# Substitutions in an antibody Fv against a Microvirga DUF6894 protein

The target is a DUF6894 domain-containing protein from Microvirga, possibly a single domain of it. The site centres on a loop with several charged side chains, flanked by strands and a helix.

Target: MHEAEPALYYFNVRTESRVIEDPEGDMHPSLQAAREAALAKARAMIAEGEQTGEDRRSWRVEIMDRANQPVLTVAFSEVFDPGAPG

Starting Fv: VH: QVQLVQSGAEVKKPGASVKVSCKASGYKSKGKLINWVRQAPGQGLEWMGWIHLSGGDTNYAQKVQGRVTMTADTSTSTAYMDLRSLRSDDTAVYYCARAAPLSLLQPYSALGVWGQGTTVTVSS VL: DIVMTQTPLSLSVTPGQPASISCKSSQSLLNGDYANYMYWYLQKPGQPPQLLIYEISNRASGVPDRFSGSGSGTDFTLKISRVEAEDVGIYYCMQRVFHPLTFGQGTKVEIK

Predicted complex (target, then binder):
Amino acid sequence: MHEAEPALYYFNVRTESRVIEDPEGDMHPSLQAAREAALAKARAMIAEGEQTGEDRRSWRVEIMDRANQPVLTVAFSEVFDPGAPG
Amino acid sequence: QVQLVQSGAEVKKPGASVKVSCKASGYKSKGKLINWVRQAPGQGLEWMGWIHLSGGDTNYAQKVQGRVTMTADTSTSTAYMDLRSLRSDDTAVYYCARAAPLSLLQPYSALGVWGQGTTVTVSS
Amino acid sequence: DIVMTQTPLSLSVTPGQPASISCKSSQSLLNGDYANYMYWYLQKPGQPPQLLIYEISNRASGVPDRFSGSGSGTDFTLKISRVEAEDVGIYYCMQRVFHPLTFGQGTKVEIK
Repeated sequence: MHEAEPALYYFNVRTESRVIEDPEGDMHPSLQAAREAALAKARAMIAEGEQTGEDRRSWRVEIMDRANQPVLTVAFSEVFDPGAPG
Repeated sequence: QVQLVQSGAEVKKPGASVKVSCKASGYKSKGKLINWVRQAPGQGLEWMGWIHLSGGDTNYAQKVQGRVTMTADTSTSTAYMDLRSLRSDDTAVYYCARAAPLSLLQPYSALGVWGQGTTVTVSS
Repeated sequence: DIVMTQTPLSLSVTPGQPASISCKSSQSLLNGDYANYMYWYLQKPGQPPQLLIYEISNRASGVPDRFSGSGSGTDFTLKISRVEAEDVGIYYCMQRVFHPLTFGQGTKVEIK
């Protein structure tokens, strides 16, 4: 079976006031891999926010496919509470 | 500092093809898209398409769809644009361009880094 | 495709005087909560284009503060408060709010 082809996903970040667009995206072998990448992005942005005193718990990554369709949302709060079901 | 270095000028006859190269040099690049933009003599800028260096996905401008192929060799950090069935109105300077790096919260600067340009002349 | 229309197409300016370039899009570039992906480029003689302004009003690294951008919706403006000899070239606006990305036709700026 040849279903494990990579697909292009875009990782937009919705803040309280605007959307920070990911203009380039990245290739991932599955939506689950894209989800893990979104969590890593959220961790990095949370760490940056701590240095500036900004609480980013309400932010989220909106994962888009090549056709610009939303396929998954990953809340930044999932970084603080990884055991809670979403 | 990131630089994009393109291959040298080409003179072609109508009906031929041309392949232009674009190599990233000097510094490891974060950008994943290489855009191609052309400029006919005395004219403005025309976007031709992009190639995504992760996996080779492409998006071509409608005007050149069917005549262009964009590829990449990640081992050499080089993108290629192959334009076939050349016509005299394909005479132009061809540029590769990519985003410049910005901070995590700053939006990417679209087309912030440009190659030096490759002149392609199509004449009979 | 979104057409970006620049006026004037040519501009001759006495050194030290201001210059203003208009760019109008064929439809609004507002896209919900998304940032305003509209850009200005300068192509100096014999050189590739270089980024001048990103997201309507932000100066790229190394761009002097005599350059400013403004606008919203369909109407965008680049201003040069005091034109210098090094500012000669062709200025292009560009949008990437909607696919495909498109450039204005260019405004040539010359020194008198």

Numbering is sequential along each chain. Binder residues carry H: for the heavy chain or L: for the light, and target residues have no prefix. All complexes here are models, and the binding outcomes are predicted from them rather than measured.

Initially, the light chain meets the loop around Val19 and Glu21, the heavy chain meets it from Pro23 to Asp26, and CDR-H3 also reaches the helix. Each variant is compared with its parent, the best design so far.

## H:K32S/L:A35V

H:Lys32 in CDR-H1 lies against Glu24, hydrogen-bonds to it through the backbone and forms a salt bridge with Asp26. L:Ala35 in CDR-L1 grazes Arg18 and Val19. With serine and valine in their places, predicted binding is weaker.

The variant cannot be placed reliably on the target. Serine gives up the charge and valine adds bulk, and either could be responsible.

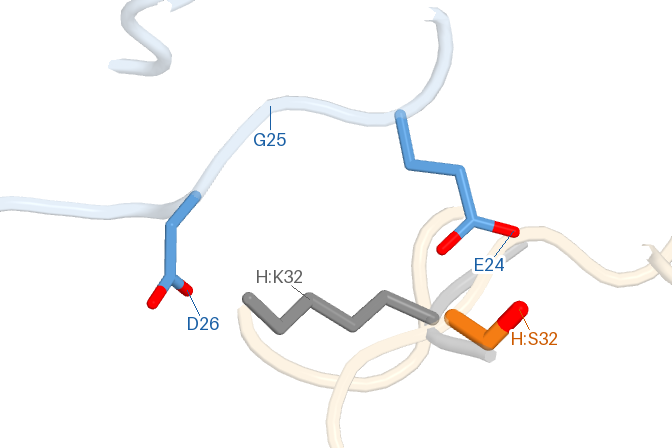
H:K32S laid onto the parent's pose near Glu24, Gly25 and Asp26, with the old side chain gray, the new one orange and target residues blue. Throughout, dashed lines are the polar contacts of just the one model drawn; the text follows the consensus of the predictions, so the two can differ.

## H:L33M/L:R96Y

Methionine replaces H:Leu33, which rests on Glu24. Tyrosine replaces L:Arg96 in CDR-L3, which pairs with Glu21 and touches Pro23. Together they are expected to reduce affinity.

No dependable pose emerges. Removing a positive charge beside an acidic loop is a plausible cause, though the methionine may contribute.

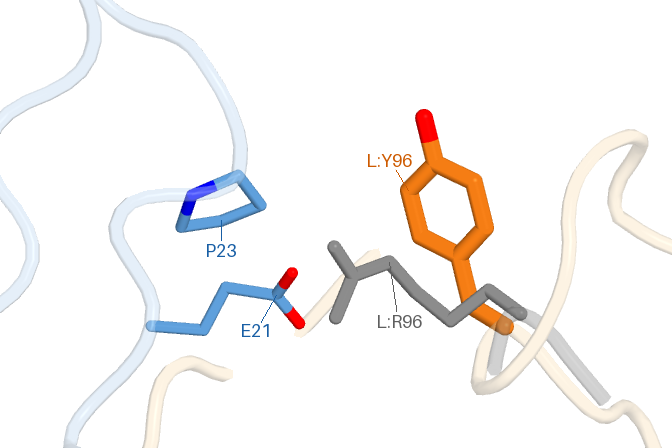
L:R96Y beside Glu21 and Pro23.

## H:A99Y

H:Ala99 in CDR-H3, which scarcely reaches Glu24, becomes tyrosine. Predicted binding is much stronger, and this variant becomes the parent.

The tyrosine lies against both Pro23 and Glu24. Aromatic rings stack well on proline, and this one probably fills space that alanine leaves empty. Nearby, the backbone hydrogen bond to Glu24 passes from H:Lys32 to H:Leu33, and H:Lys32 stops packing against Asp26.

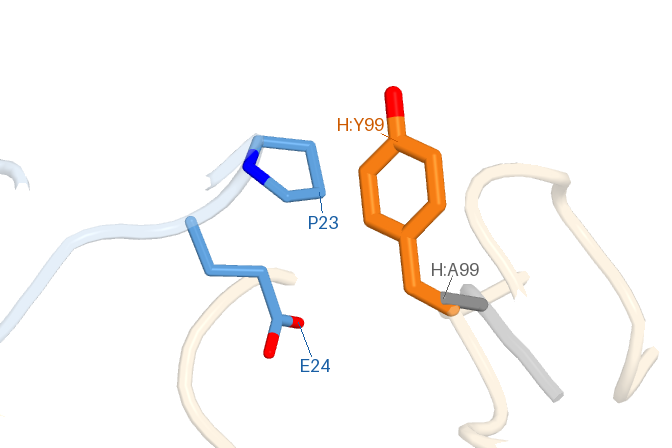
H:A99Y beside Pro23 and Glu24.

## L:R96H

L:Arg96, the partner of Glu21 and Pro23, changes to histidine. The substitution is expected to hurt greatly, so arginine stays.

The new contacts are too uncertain to describe. Histidine is shorter and mostly uncharged at neutral pH, which suggests that this acidic neighbourhood prefers a long, positive side chain.

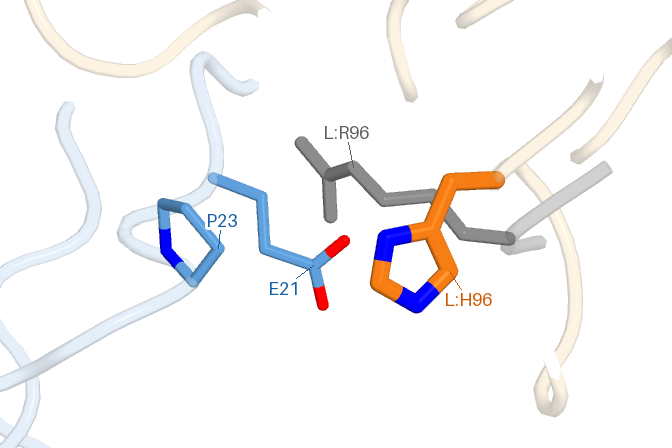
L:R96H with Glu21 and Pro23.

## H:K32M/L:A35Y

H:Lys32, resting on Glu24, becomes methionine. L:Ala35, which now touches Arg18 and shares a backbone hydrogen bond with Val19, becomes tyrosine. The variant is inferior by the score.

H:Met32 only brushes Glu24, and L:Tyr35 makes glancing contact with Ser17 and Arg18. H:Arg98 gains a salt bridge with Glu24, but L:Asp33 loses its backbone bond to Val19. The large ring may displace CDR-L1, although the lysine's removal could also matter.

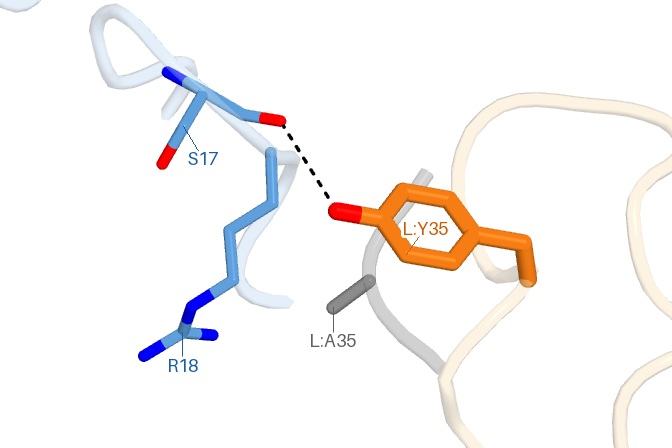
L:A35Y near Ser17 and Arg18, with the parent laid onto the variant's pose.

## L:Y34R

Arginine replaces L:Tyr34, which lies across Val19 and Glu21. Predicted binding weakens.

The arginine forms a salt bridge with Glu21, yet backbone hydrogen bonds disappear from L:Asp33 and L:Ala35 to Val19, and from H:Leu33 to Glu24. A new charge pair apparently cannot make up for the close fit that tyrosine supports.

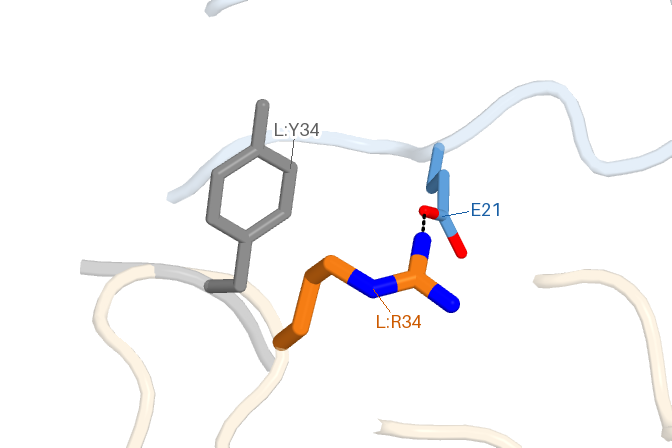
L:Y34R near Glu21, with the parent laid onto the variant's pose.

## H:G55A/L:N31K

H:Gly55 in CDR-H2, just within reach of Met27, becomes alanine. L:Asn31 in CDR-L1, with no lasting target contact, becomes lysine. The pair is expected to enhance affinity and is carried forward.

The added methyl group meets Met27, while L:Lys31 finds no steady partner. The Val19 backbone gains a hydrogen bond from L:Tyr37 and loses one from L:Ala35. Hydrophobic packing, longer-range attraction to the acidic loop, or both may explain the gain.

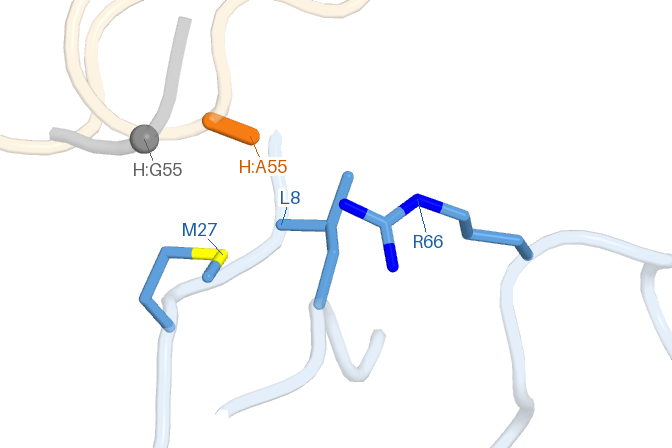
H:G55A with Leu8, Met27 and Arg66.

## H:A55I/H:Y99L

Isoleucine replaces H:Ala55 on Met27, and leucine replaces H:Tyr99 on Pro23 and Glu24. Predicted binding is far weaker.

H:Ile55 reaches Leu8 and Arg66 as well as Met27, while H:Asp57 loses its packing against Arg66. H:Leu99 keeps both of tyrosine's partners. Touching more residues need not mean fitting better: isoleucine may crowd its site, or leucine may be a poor stand-in for a flat ring.

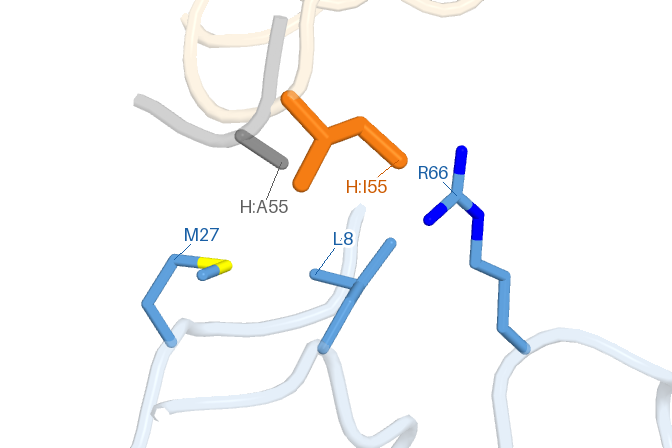
H:A55I among Leu8, Met27 and Arg66.

## L:I56V/L:V97R

L:Ile56 in CDR-L2 becomes valine and L:Val97 in CDR-L3 becomes arginine. Neither original residue touches the target consistently. Superior by the score, this variant becomes the parent.

The new residues also lack steady contacts. Elsewhere, L:Lys31 gains a salt bridge with Glu21, and L:Tyr34 gains a hydrogen bond to Asn12 and a backbone one to Arg18, while L:Tyr37 releases Val19. The effect may be indirect, through loop shape or net charge, but the contacts do not establish its source.

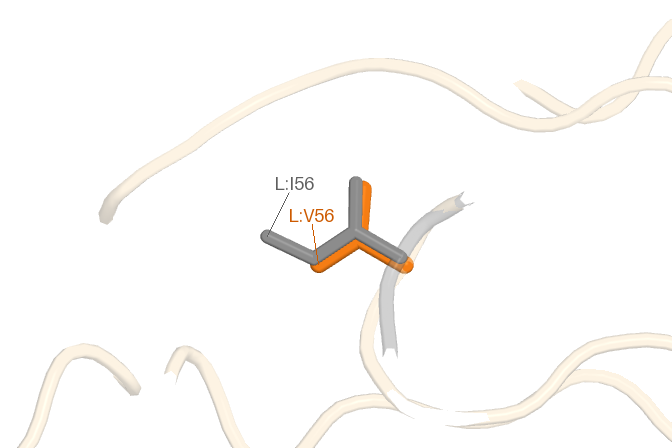
L:I56V, with no target residue close enough to draw.

## L:D33K

L:Asp33 forms a salt bridge with Arg14 and a backbone hydrogen bond with Val19. Changing it to lysine is expected to reduce affinity sharply.

L:Lys33 merely skims Ser17, and neighbouring L:Tyr34 loses its bonds to Asn12 and Arg18 and its packing against Val19. Repulsion from Arg14 probably unseats this stretch of CDR-L1. Even an acidic target has patches that call for a negative partner.

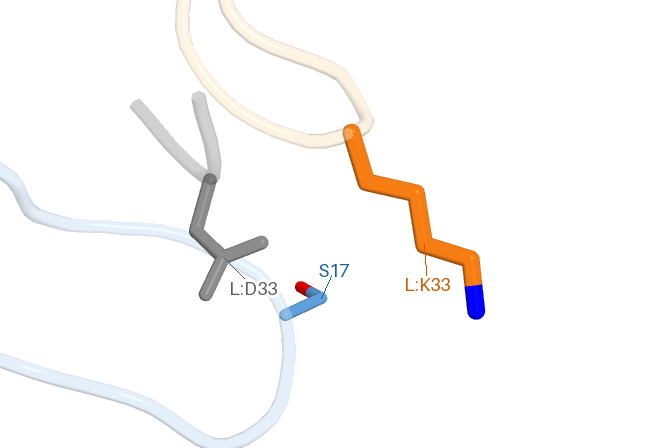
L:D33K near Ser17, with the parent laid onto the variant's pose.

## H:L105P/L:Y34E

Proline replaces H:Leu105, which sits against Met45 and Trp59. Glutamate replaces L:Tyr34, which engages Asn12, Arg18, Val19 and Glu21. The result is far inferior by the score.

H:Pro105 only grazes Ile20, Arg56 and Trp59. L:Glu34 touches Arg18 and bonds to the Val19 backbone, but the salt bridges of L:Asp33 and L:Arg96 vanish. Lost hydrophobic contact and an extra acid near Glu21 are both plausible costs.

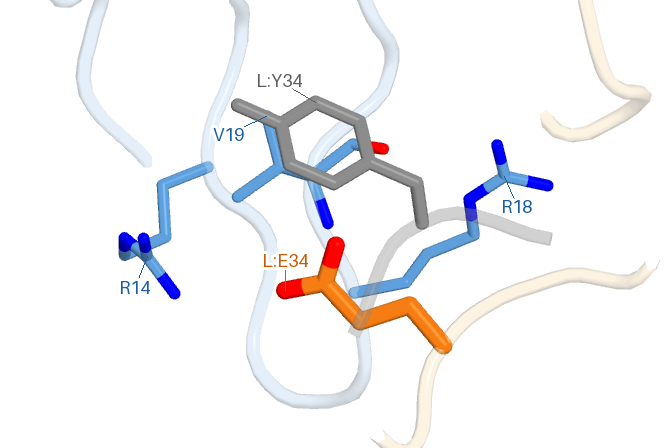
L:Y34E near Arg14, Arg18 and Val19, with the parent laid onto the variant's pose.

## H:R98G

H:Arg98 in CDR-H3, in marginal contact with Glu24, becomes glycine. Predicted binding is essentially unchanged, and the parent is retained.

Glycine makes no persistent contact. The arginine seems to contribute little, despite sitting near an opposite charge.

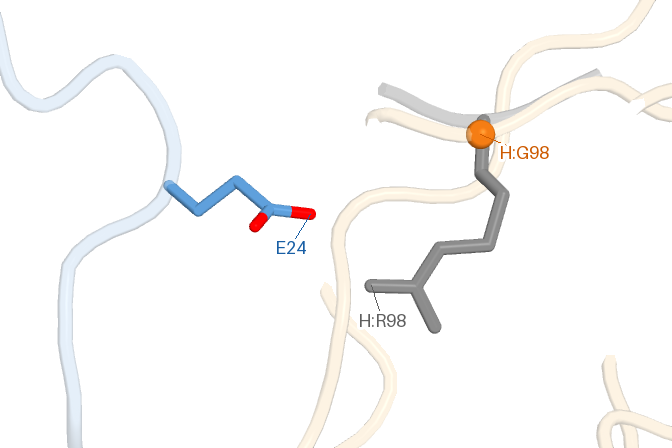
H:R98G near Glu24.

## H:Y99Q

Glutamine takes the place of H:Tyr99 over Pro23 and Glu24. Predicted binding becomes much weaker.

H:Gln99 touches Glu24 and hydrogen-bonds to it, but no longer covers Pro23. Across the interface, L:Asp33 loses its bonds to Arg14 and Val19, and L:Tyr34 its bond to Asn12. Taken with the alanine and leucine designs, this suggests that a broad aromatic face helps seat the whole Fv.

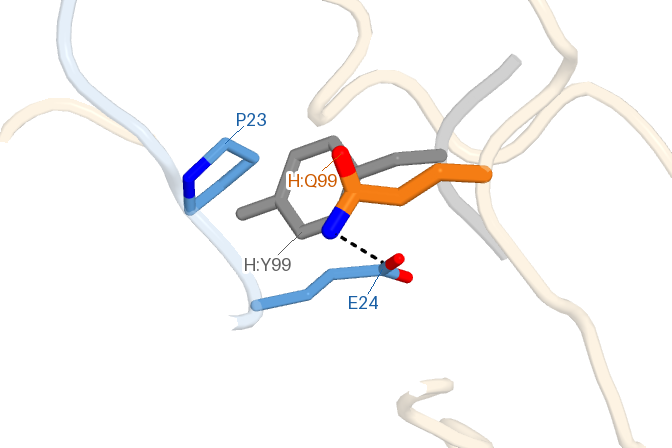
H:Y99Q beside Pro23 and Glu24.

## H:L105E/L:Y37L

H:Leu105, on Met45 and Trp59, becomes glutamate. L:Tyr37 in CDR-L1, which lies against Glu21 and hydrogen-bonds to it, becomes leucine. The combination is expected to hurt considerably.

H:Glu105 contacts Ala44 instead, and L:Leu37 hardly reaches Glu21. A carboxylate suits a hydrophobic patch poorly and leucine has no hydroxyl to offer, so either change could account for the decline.

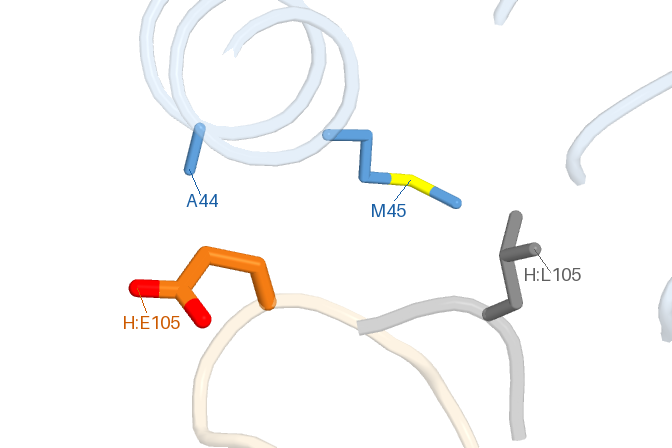
H:L105E near Ala44 and Met45, with the parent laid onto the variant's pose.

## H:L104S/L:R96K

Serine replaces H:Leu104, which rests on the helix at Ala44 and Met45, and lysine replaces L:Arg96, paired with Glu21. Expected affinity is about the same, and neither substitution is kept.

H:Ser104 has no stable contact, L:Lys96 only brushes Pro23, and L:Tyr34 loses its bond to Asn12. The contacts do not explain why these losses are tolerated. Positive charge at L:96 may matter more than the particular salt bridge.

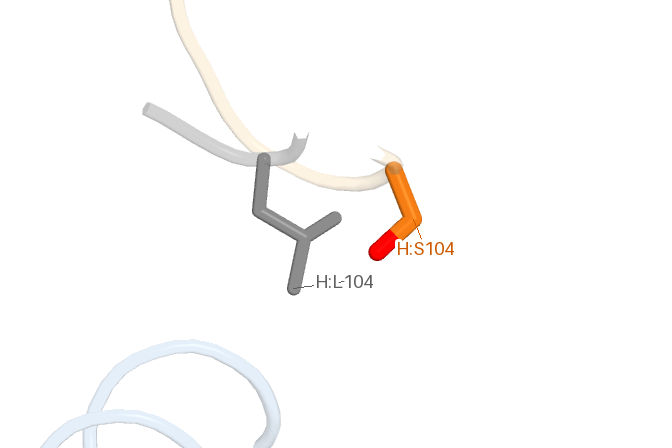
H:L104S, with the parent laid onto the variant's pose and no target residue close enough to draw.

## The final design

The best design carries H:G55A/H:A99Y/L:N31K/L:I56V/L:V97R. Its predicted binding is much stronger than that of the starting Fv, though confidence in the modelled interface is moderate.

Final Fv: VH: QVQLVQSGAEVKKPGASVKVSCKASGYKSKGKLINWVRQAPGQGLEWMGWIHLSAGDTNYAQKVQGRVTMTADTSTSTAYMDLRSLRSDDTAVYYCARYAPLSLLQPYSALGVWGQGTTVTVSS VL: DIVMTQTPLSLSVTPGQPASISCKSSQSLLKGDYANYMYWYLQKPGQPPQLLIYEVSNRASGVPDRFSGSGSGTDFTLKISRVEAEDVGIYYCMQRRFHPLTFGQGTKVEIK

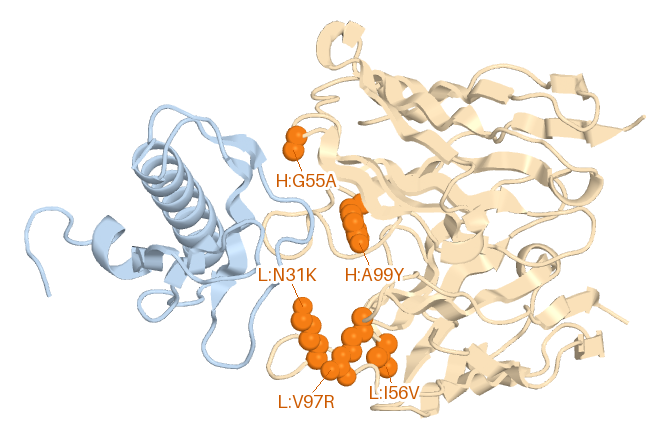
The final complex, with the target pale blue, the binder pale orange and substituted side chains as orange spheres.

## What the target wants from a binder

The predictions most clearly favor tyrosine at H:99, covering Pro23 and Glu24. On the light chain they favor an acid at L:33 facing Arg14, tyrosine at L:34 across Val19 and Glu21, and a long, positive side chain at L:96.

Support from paired substitutions is less certain, but points to alanine at H:55 beside Met27, a hydrophobic residue at H:105 against Met45 and Trp59, and lysine at L:31 and tyrosine at L:37 around Glu21. L:I56V/L:V97R is expected to help without steady target contact, while H:98 and H:104 appear tolerant.

The predictions argue against a positive charge at L:33, a ring at L:96, and replacing the tyrosines at H:99 or L:34. They also disfavor gaining a single salt bridge or hydrogen bond at the cost of the backbone pairing between CDR-L1 and Val19.